The target is a Mur ligase domain-containing protein from Bacteroidota.

Target sequence: MELGKINRVFFVGIGGIGMSALARYFAKRGQVVCGYDKTRTKLTEALEQEGILITYLDESSALPCAFLDHHEDTLIVYTPAIPKDSKILNHFRDKGFSLKKTFRSFRHH

Starting nanobody sequence: DVQLVESGGGLVQPGGSLRLSCAASESIFGIPLMAWYRQGPGEQRELVAVIRKSGLILYADSVKGRFTISRDNAKNMVYLLMSNLRPEDTAVYYCNRPVSGPWGQGTQVTVSS

Folding the sequences together gives this model.
């Protein structure tokens, strides 16, 4: 966490079990949560049914407008499985968003 | 479970106004985030406006300056006041609180001359 209060979180690779659990956690806290995954699955569809918007196109044009600006209150969370040439991930890097790579599963719960 | 029911849609001319209502079955006082979404013909659902309990309000760039989200905790209502409507605002509008129950039926807004 760099500056200010985090109000928005975008998940690159939201369909992983650890990532989806974290996404639900932030959304329940009242953060604006959206995500990307290359694959539509039962898990990503469940997140969408619960009100989390997910794009399945690795294009910066597919990003919801809430994640175009406001770098200081926005956190980008991504998995190590995301390719280095991912357009969405590189968009966030190039725009100077705070990025956090996660390897964690939620072993404590 | 809080149930959310959208209403207030209709047919309106370009430049017109509508107020959408989201009626909650229970108190919304403790709900951290309420939001309006829309889905146009053949499009994916998109976020339109967000209001957090903390007072944070966010708008999609396409509606900023034209739409106003508000909440009335006493009436358990969330509103979306839409002004200067355009044909591209035509969509089914949904109210939701992530992470909770499934989407409601929505309310249709049609902007046409």
């Amino acid at each position: 966490m760099e500056l200010g209060k985090i109000n928005r979180v975008f998940f690159v690779g939201i369909g992983g079990i650890g990532m989806s659990a974290l996404a639900r956690y932030f959304a329940k806290r009242g953060q604006v949560v959206c995500g990307y995954d290359k694959t539509r699955t039962k898990l990503t569809e469940a997140l969408e049914q619960e009100g989390i918007l997910i794009t399945y196109l690795d294009e910066s044009s597919a990003l919801p407008c809430a994640f175009l600006d406001h770098h200081e209150d926005t956190l980008i969370v991504y998995t190590p499985a995301i390719p280095k040439d991912s357009k969405i991930l590189n968009h966030f890097r190039d725009k100077g968003f705070s990025l956090k790579k996660t390897f964690r599963s939620f072993r404590h719960h | 479970d809080v149930q959310l029911v959208e209403s207030g849609g209709g047919l309106v001319q370009p430049g017109g106004s509508l107020r959408l209502s989201c009626a909650a079955s229970e108190s919304i006082f403790g709900i951290p985030l309420m939001a309006w979404y829309r889905q146009g013909p053949g499009e994916q659902r998109e976020l339109v406006a967000v209001i957090r309990k903390s007072g944070l309000i966010l708008y999609a760039d396409s509606v900023k300056g034209r739409f106003t989200i508000s909440r009335d905790n006493a009436k358990n209502m969330v509103y979306l006041l839409m002004s200067n409507l355009r044909p591209e605002d035509t969509a089914v509008y949904y109210c939701n609180r992530p992470v909770s129950g499934p989407w409601g039926q929505g309310t249709q807004v049609t902007v046409s001359s």

Nothing here was measured in the lab, so all structures and outcomes are computed predictions.

## Trial 1

The binder changes were R to L at position 52, N to S at 96 and P to V at 98. R52 had hydrogen-bonded to target N7 and the G30 backbone, N96 had grazed target Q49 to G51, and P98 had rested on G51.

With these changes, the predicted interaction was severely undermined. No reliable pose emerged. Leucine cannot form arginine's side-chain hydrogen bonds, which may have contributed.

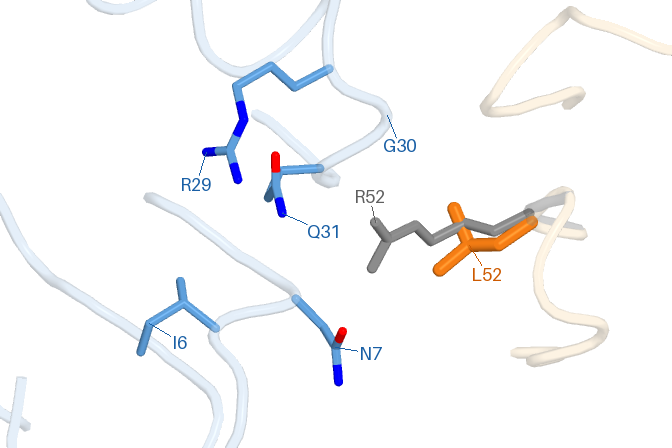
R to L at 52, overlaid on the earlier pose, with the old side chain gray, the new one orange, and target residues including N7 and G30 blue. Here and below, any dashes link polar atoms that lie close in one sampled model; the text follows the consensus of the predictions, so the two can differ.

## Trial 2

Back on the starting design, L went to A at position 33, L to R at 56 and S to T at 100. L33 had packed against target G30 and V32, L56 against N7, and S100 had brushed E50.

Per the model, this probably impaired recognition badly. The binder could not be placed confidently, perhaps partly because alanine is too short to cover target V32.

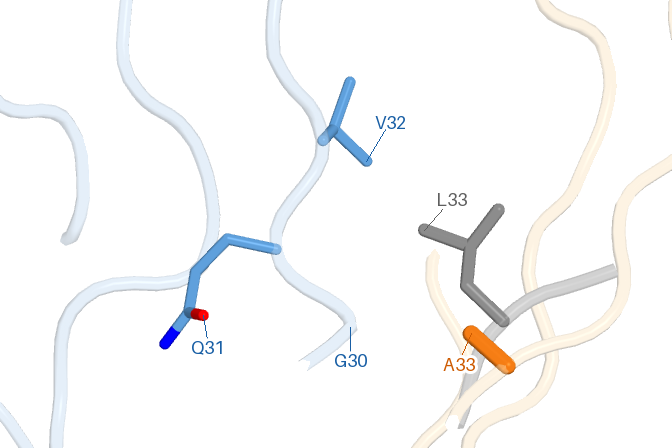
L to A at 33, beside target G30, Q31 and V32.

## Trial 3

Next came L to D at position 33, R to E at 52 and R to S at 97. L33 and R52 had both met target G30, while R97 had skimmed E50.

This variant was predicted to bind far less tightly than the running best. Its contacts were unresolved, but carboxylates would plausibly be unwelcome beside target V32 and the nearby backbone carbonyls.

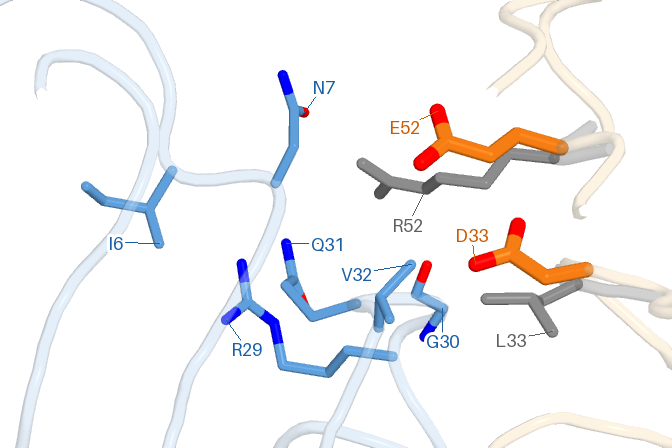
R to E at 52 and L to D at 33, overlaid on the earlier pose near target N7, G30 and V32.

## Trial 4

This trial combined L to Q at position 56, R to Y at 97 and P to E at 102. L56 had leaned on target N7, while R97 and P102 had only grazed E50 and Q49, respectively.

The mutant was expected to bind much less avidly than the running best. It had no dependable pose, and the modest original contacts do not explain so large a loss.

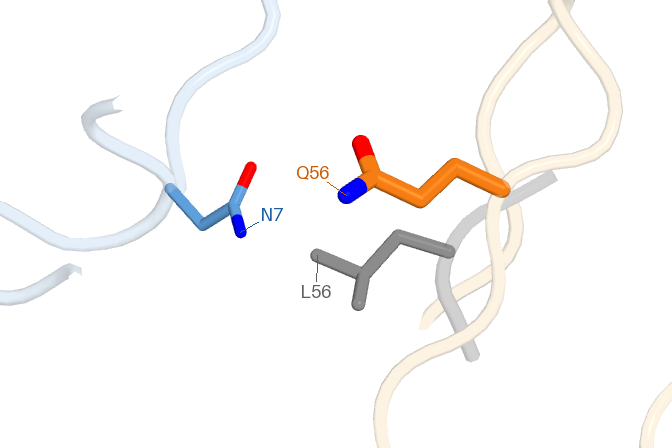
L to Q at 56, beside target N7.

## Trial 5

P became N at position 32, L became A at 33 and P became Q at 98. On the target, P32 had touched R29, L33 had covered G30 and V32, and P98 had met G51.

Computed binding was far weaker than for the running best, with no trustworthy pose. Shortening L33 may have cost packing, and losing both prolines may have loosened the loops.

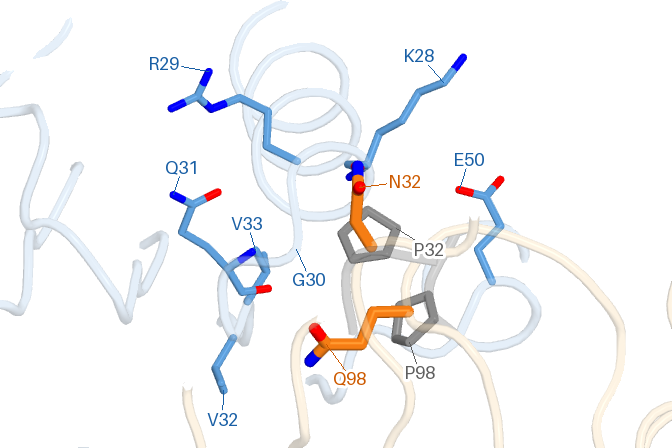
P to Q at 98 and P to N at 32, near target R29, V32 and V33.

## Trial 6

The changes were L to F at position 58 and V to A at 99. L58 had lain against target R8, and V99 against R24, K28 and E50.

The prediction was probably a much worse binder. Without a settled pose the cause is uncertain, though alanine offers less surface to the carbon stretches of those long target side chains.

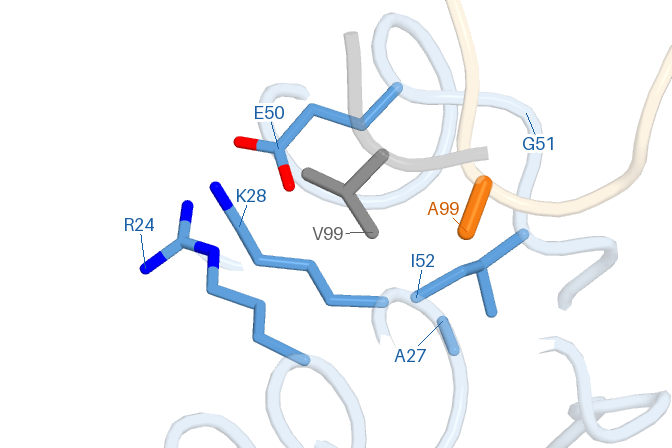
V to A at 99, among target R24, K28 and E50.

## Trial 7

L went to I at position 33, P to Y at 98 and V to N at 99. Their target partners had included V32, G51 and K28, respectively.

Once these changes were made, the modelled interaction was greatly weakened. No clear pose formed. Isoleucine's different branching might fit poorly against target V32, but the CDR3 changes could equally be responsible.

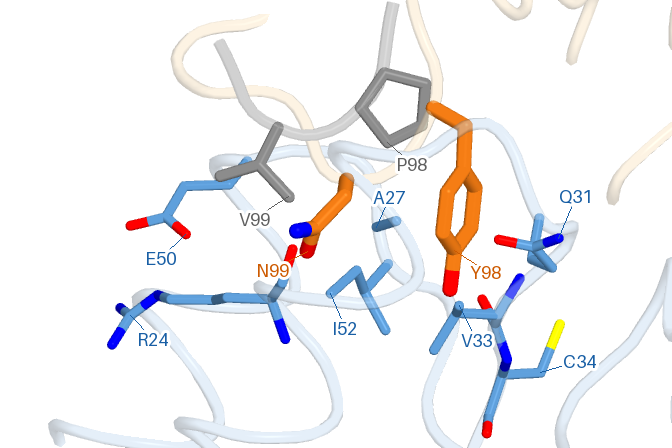
P to Y at 98 and V to N at 99, overlaid on the earlier pose near target R24, A27, V33 and E50.

## Trial 8

This trial made L to M at position 33, L to R at 56 and L to V at 58. Between them, these leucines had covered target G30, V32, N7 and R8.

According to the model, recognition probably suffered heavily. New contacts could not be assigned, though an arginine at 56 might be repelled by target R8.

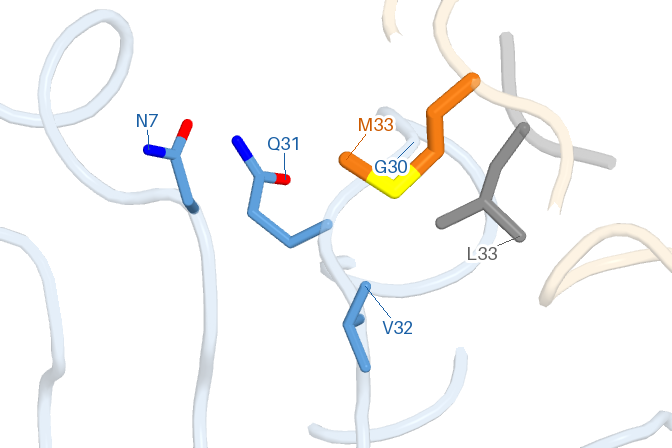
L to M at 33, near target N7, G30 and V32.

## Trial 9

I became T at position 57, P became Q at 98 and V became Y at 99. I57 had made no consistent contact, P98 had touched target G51, and V99 had met R24, K28 and E50.

This variant was predicted to bind more tightly and became the running best. Q98 packed against target A27, V32 and V33 and hydrogen-bonded to the Q31 and V33 backbones. Y99 lay against target K28 and formed a backbone-to-backbone hydrogen bond with E50. T57 made no steady contact, and binder R52 lost its packing on target G30.

Glutamine's amide both donates and accepts hydrogen bonds, which likely suits exposed backbone at a strand edge. It had not rescued trial 5, however, so the surrounding residues apparently mattered.

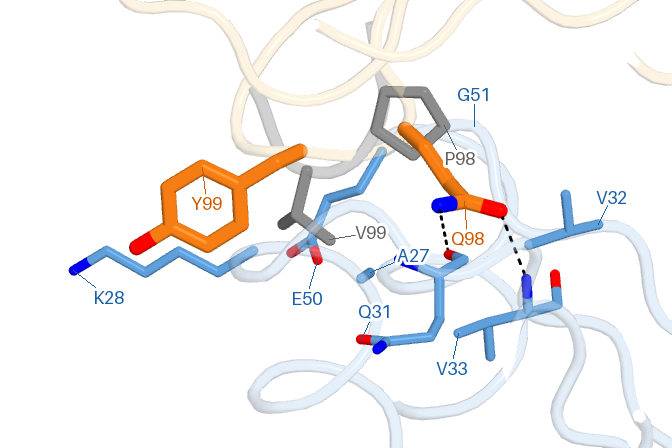
P to Q at 98 and V to Y at 99, with target K28, Q31, V33 and E50.

## Trial 10

On this new background, L went to T at position 56 and Y to R at 99. L56 had only brushed target N7, while Y99 had engaged K28 and E50.

The mutant was expected to bind far less avidly than the running best. It lacked a reliable pose, possibly because arginine brought positive charge close to target K28.

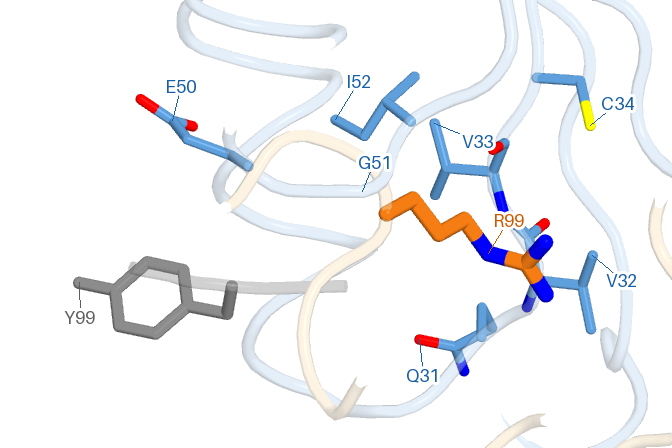
Y to R at 99, overlaid on the earlier pose near target V33, E50 and G51.

## Trial 11

The changes were R to Q at position 52, L to Y at 56 and S to Y at 100. R52 had hydrogen-bonded to target N7 and the G30 backbone, while L56 and S100 had skimmed N7 and E50.

Modelled binding was much weaker than for the running best, and the pose was uncertain. Glutamine may be too short to bridge arginine's partners, although that change was not isolated.

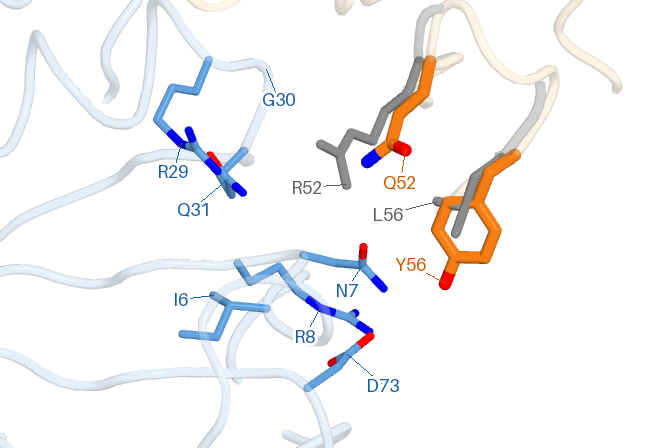
R to Q at 52 and L to Y at 56, overlaid on the earlier pose near target N7, R8 and G30.

## Trial 12

P became M at position 32 and L became Y at 56. P32 had rested on target R29, and L56 had hardly reached N7.

The prediction was probably a better binder, and both changes were carried forward. M32 kept the contact with target R29, while Y56 packed against target N7 and hydrogen-bonded to R8.

Tyrosine's ring and hydroxyl plausibly provide reach and polarity that leucine lacks, though methionine may share the credit. The same tyrosine appeared in trial 11, suggesting that the trouble there involved position 52 or 100.

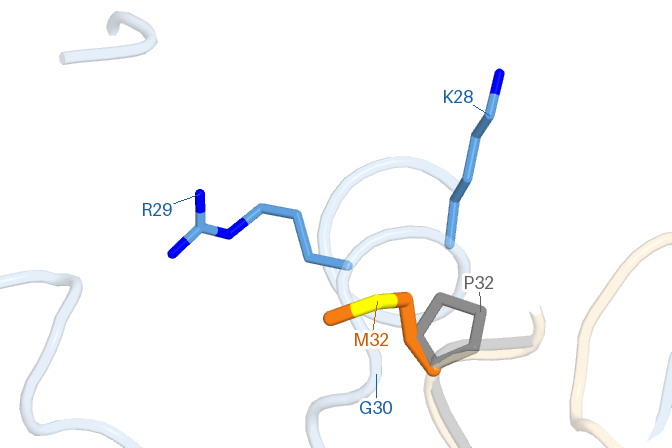
P to M at 32, beside target K28, R29 and G30.

## Trial 13

L went to V at position 33, Q to I at 98 and G to S at 101. L33 and Q98 had both packed against target V32, Q98 had bonded to the neighbouring backbone, and G101 had grazed target Q49 to G51.

With these changes, the predicted interaction was sharply undermined. No convincing pose remained. Isoleucine cannot replace glutamine's side-chain hydrogen bonds, a likely part of the cost.

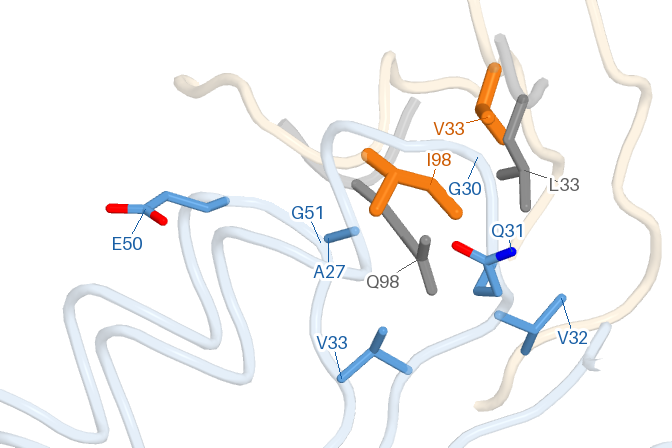
Q to I at 98 and L to V at 33, near target Q31, V32 and V33.

## Trial 14

This trial paired R to N at position 52 with Y to T at 56. R52 had hydrogen-bonded to target N7 and the R29 and G30 backbones, and Y56 to R8.

Per the model, recognition was probably much impaired. The pose shifted, with both new residues against target V32 and N52 bonding to the G30 backbone. Binder M32, L47 and S54 gained contacts with target G30, G51 and N7, respectively. However, binder L33 and V50 lost target V32, and binder Y37 lost its packing on L53. The shorter side chains may have drawn the binder away from its hydrophobic contacts.

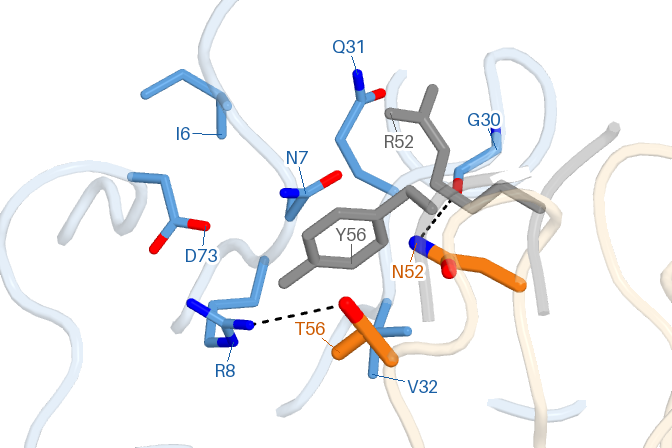
R to N at 52 and Y to T at 56, with target N7, R8, G30 and V32.

## Trial 15

L became P at position 58, N became Y at 96 and P became Q at 102. L58 had packed against target R8, while the other two had lightly touched the Q49 to G51 stretch.

This variant was predicted to bind much less tightly than the running best. Its placement was unclear. Proline could distort the binder's strand at 58, and tyrosine could crowd target G51.

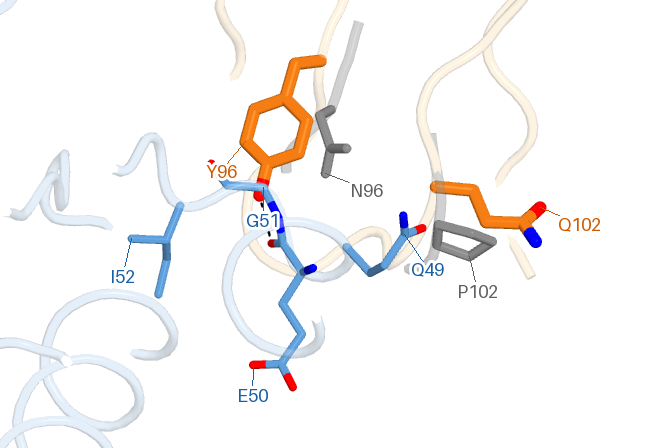
N to Y at 96 and P to Q at 102, near target Q49, E50 and G51.

## Trial 16

The changes were L to A at position 33 and Y back to V at 99. L33 had covered target G30 and V32, and Y99 had contacted K28 and E50.

The mutant was expected to bind far less avidly than the running best, and no firm pose emerged. Valine had supported a pose in the starting design, so suspicion falls somewhat more on the alanine.

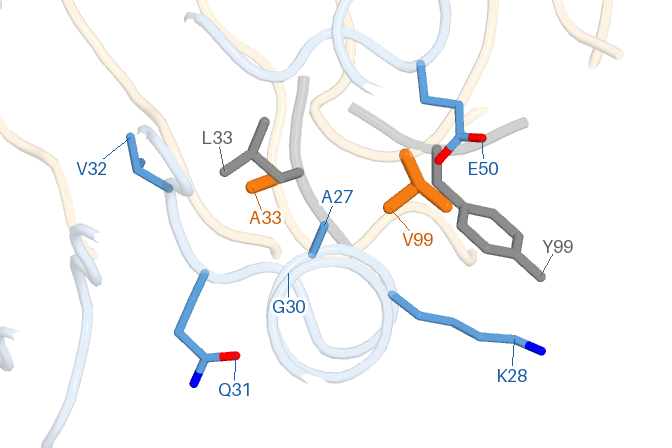
Y to V at 99 and L to A at 33, near target K28, G30, V32 and E50.

## Trial 17

L went to F at position 58 and N to V at 96. L58 had sat against target R8, and N96 had brushed E50 and G51.

Computed binding was far weaker than for the running best, with contacts unresolved. As in trial 6, phenylalanine may have been too bulky beside target R8, but it was never tried alone.

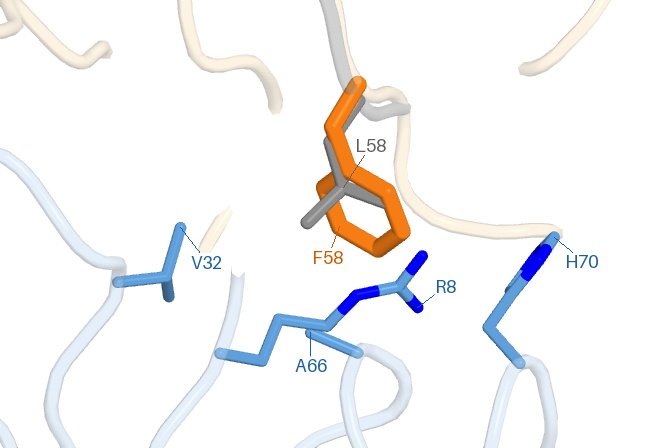
L to F at 58, overlaid on the earlier pose near target R8, V32, A66 and H70.

## The overall best and what the target wants

The trial 12 design was the overall best, with predicted binding far better than at the start and a moderately confident interface. It carried P to M at position 32, L to Y at 56, I to T at 57, P to Q at 98 and V to Y at 99.

Final sequence: DVQLVESGGGLVQPGGSLRLSCAASESIFGIMLMAWYRQGPGEQRELVAVIRKSGYTLYADSVKGRFTISRDNAKNMVYLLMSNLRPEDTAVYYCNRQYSGPWGQGTQVTVSS

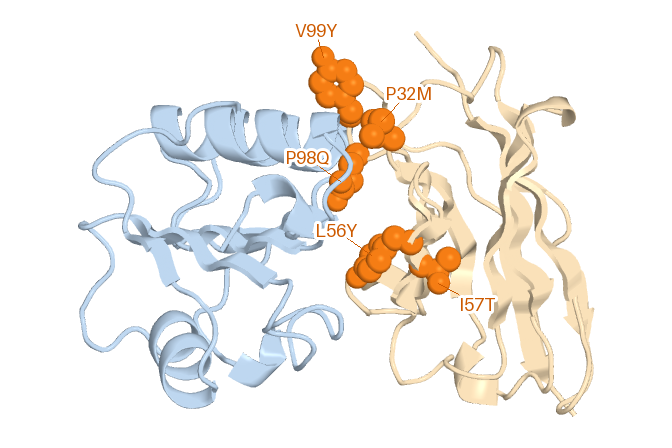
The final complex, with the target pale blue, the binder pale orange and the changed side chains as orange spheres.

The predictions favor hydrogen bonds to exposed target backbone, arranged around hydrophobic packing on target V32. Binder L33 and V50 supply that packing, an amide at 98 bonds to target Q31 and V33, and a long donor, R52, reaches target N7, R29 and G30.

Around this centre, they favor uncharged side chains against the target's basic residues: M32 on R29, Y99 on K28, and Y56 and L58 by R8. The binder's framework contributes too, with Y37 and R45 against target L53, and Y37 and W103 bonding to the target's G51 and E48 backbones, respectively.

The predictions argue against replacing binder L33, R52 or L58, removing the amide at 98, or putting arginine at 56 or 99. Because every trial combined changes, these remain inferences about individual positions.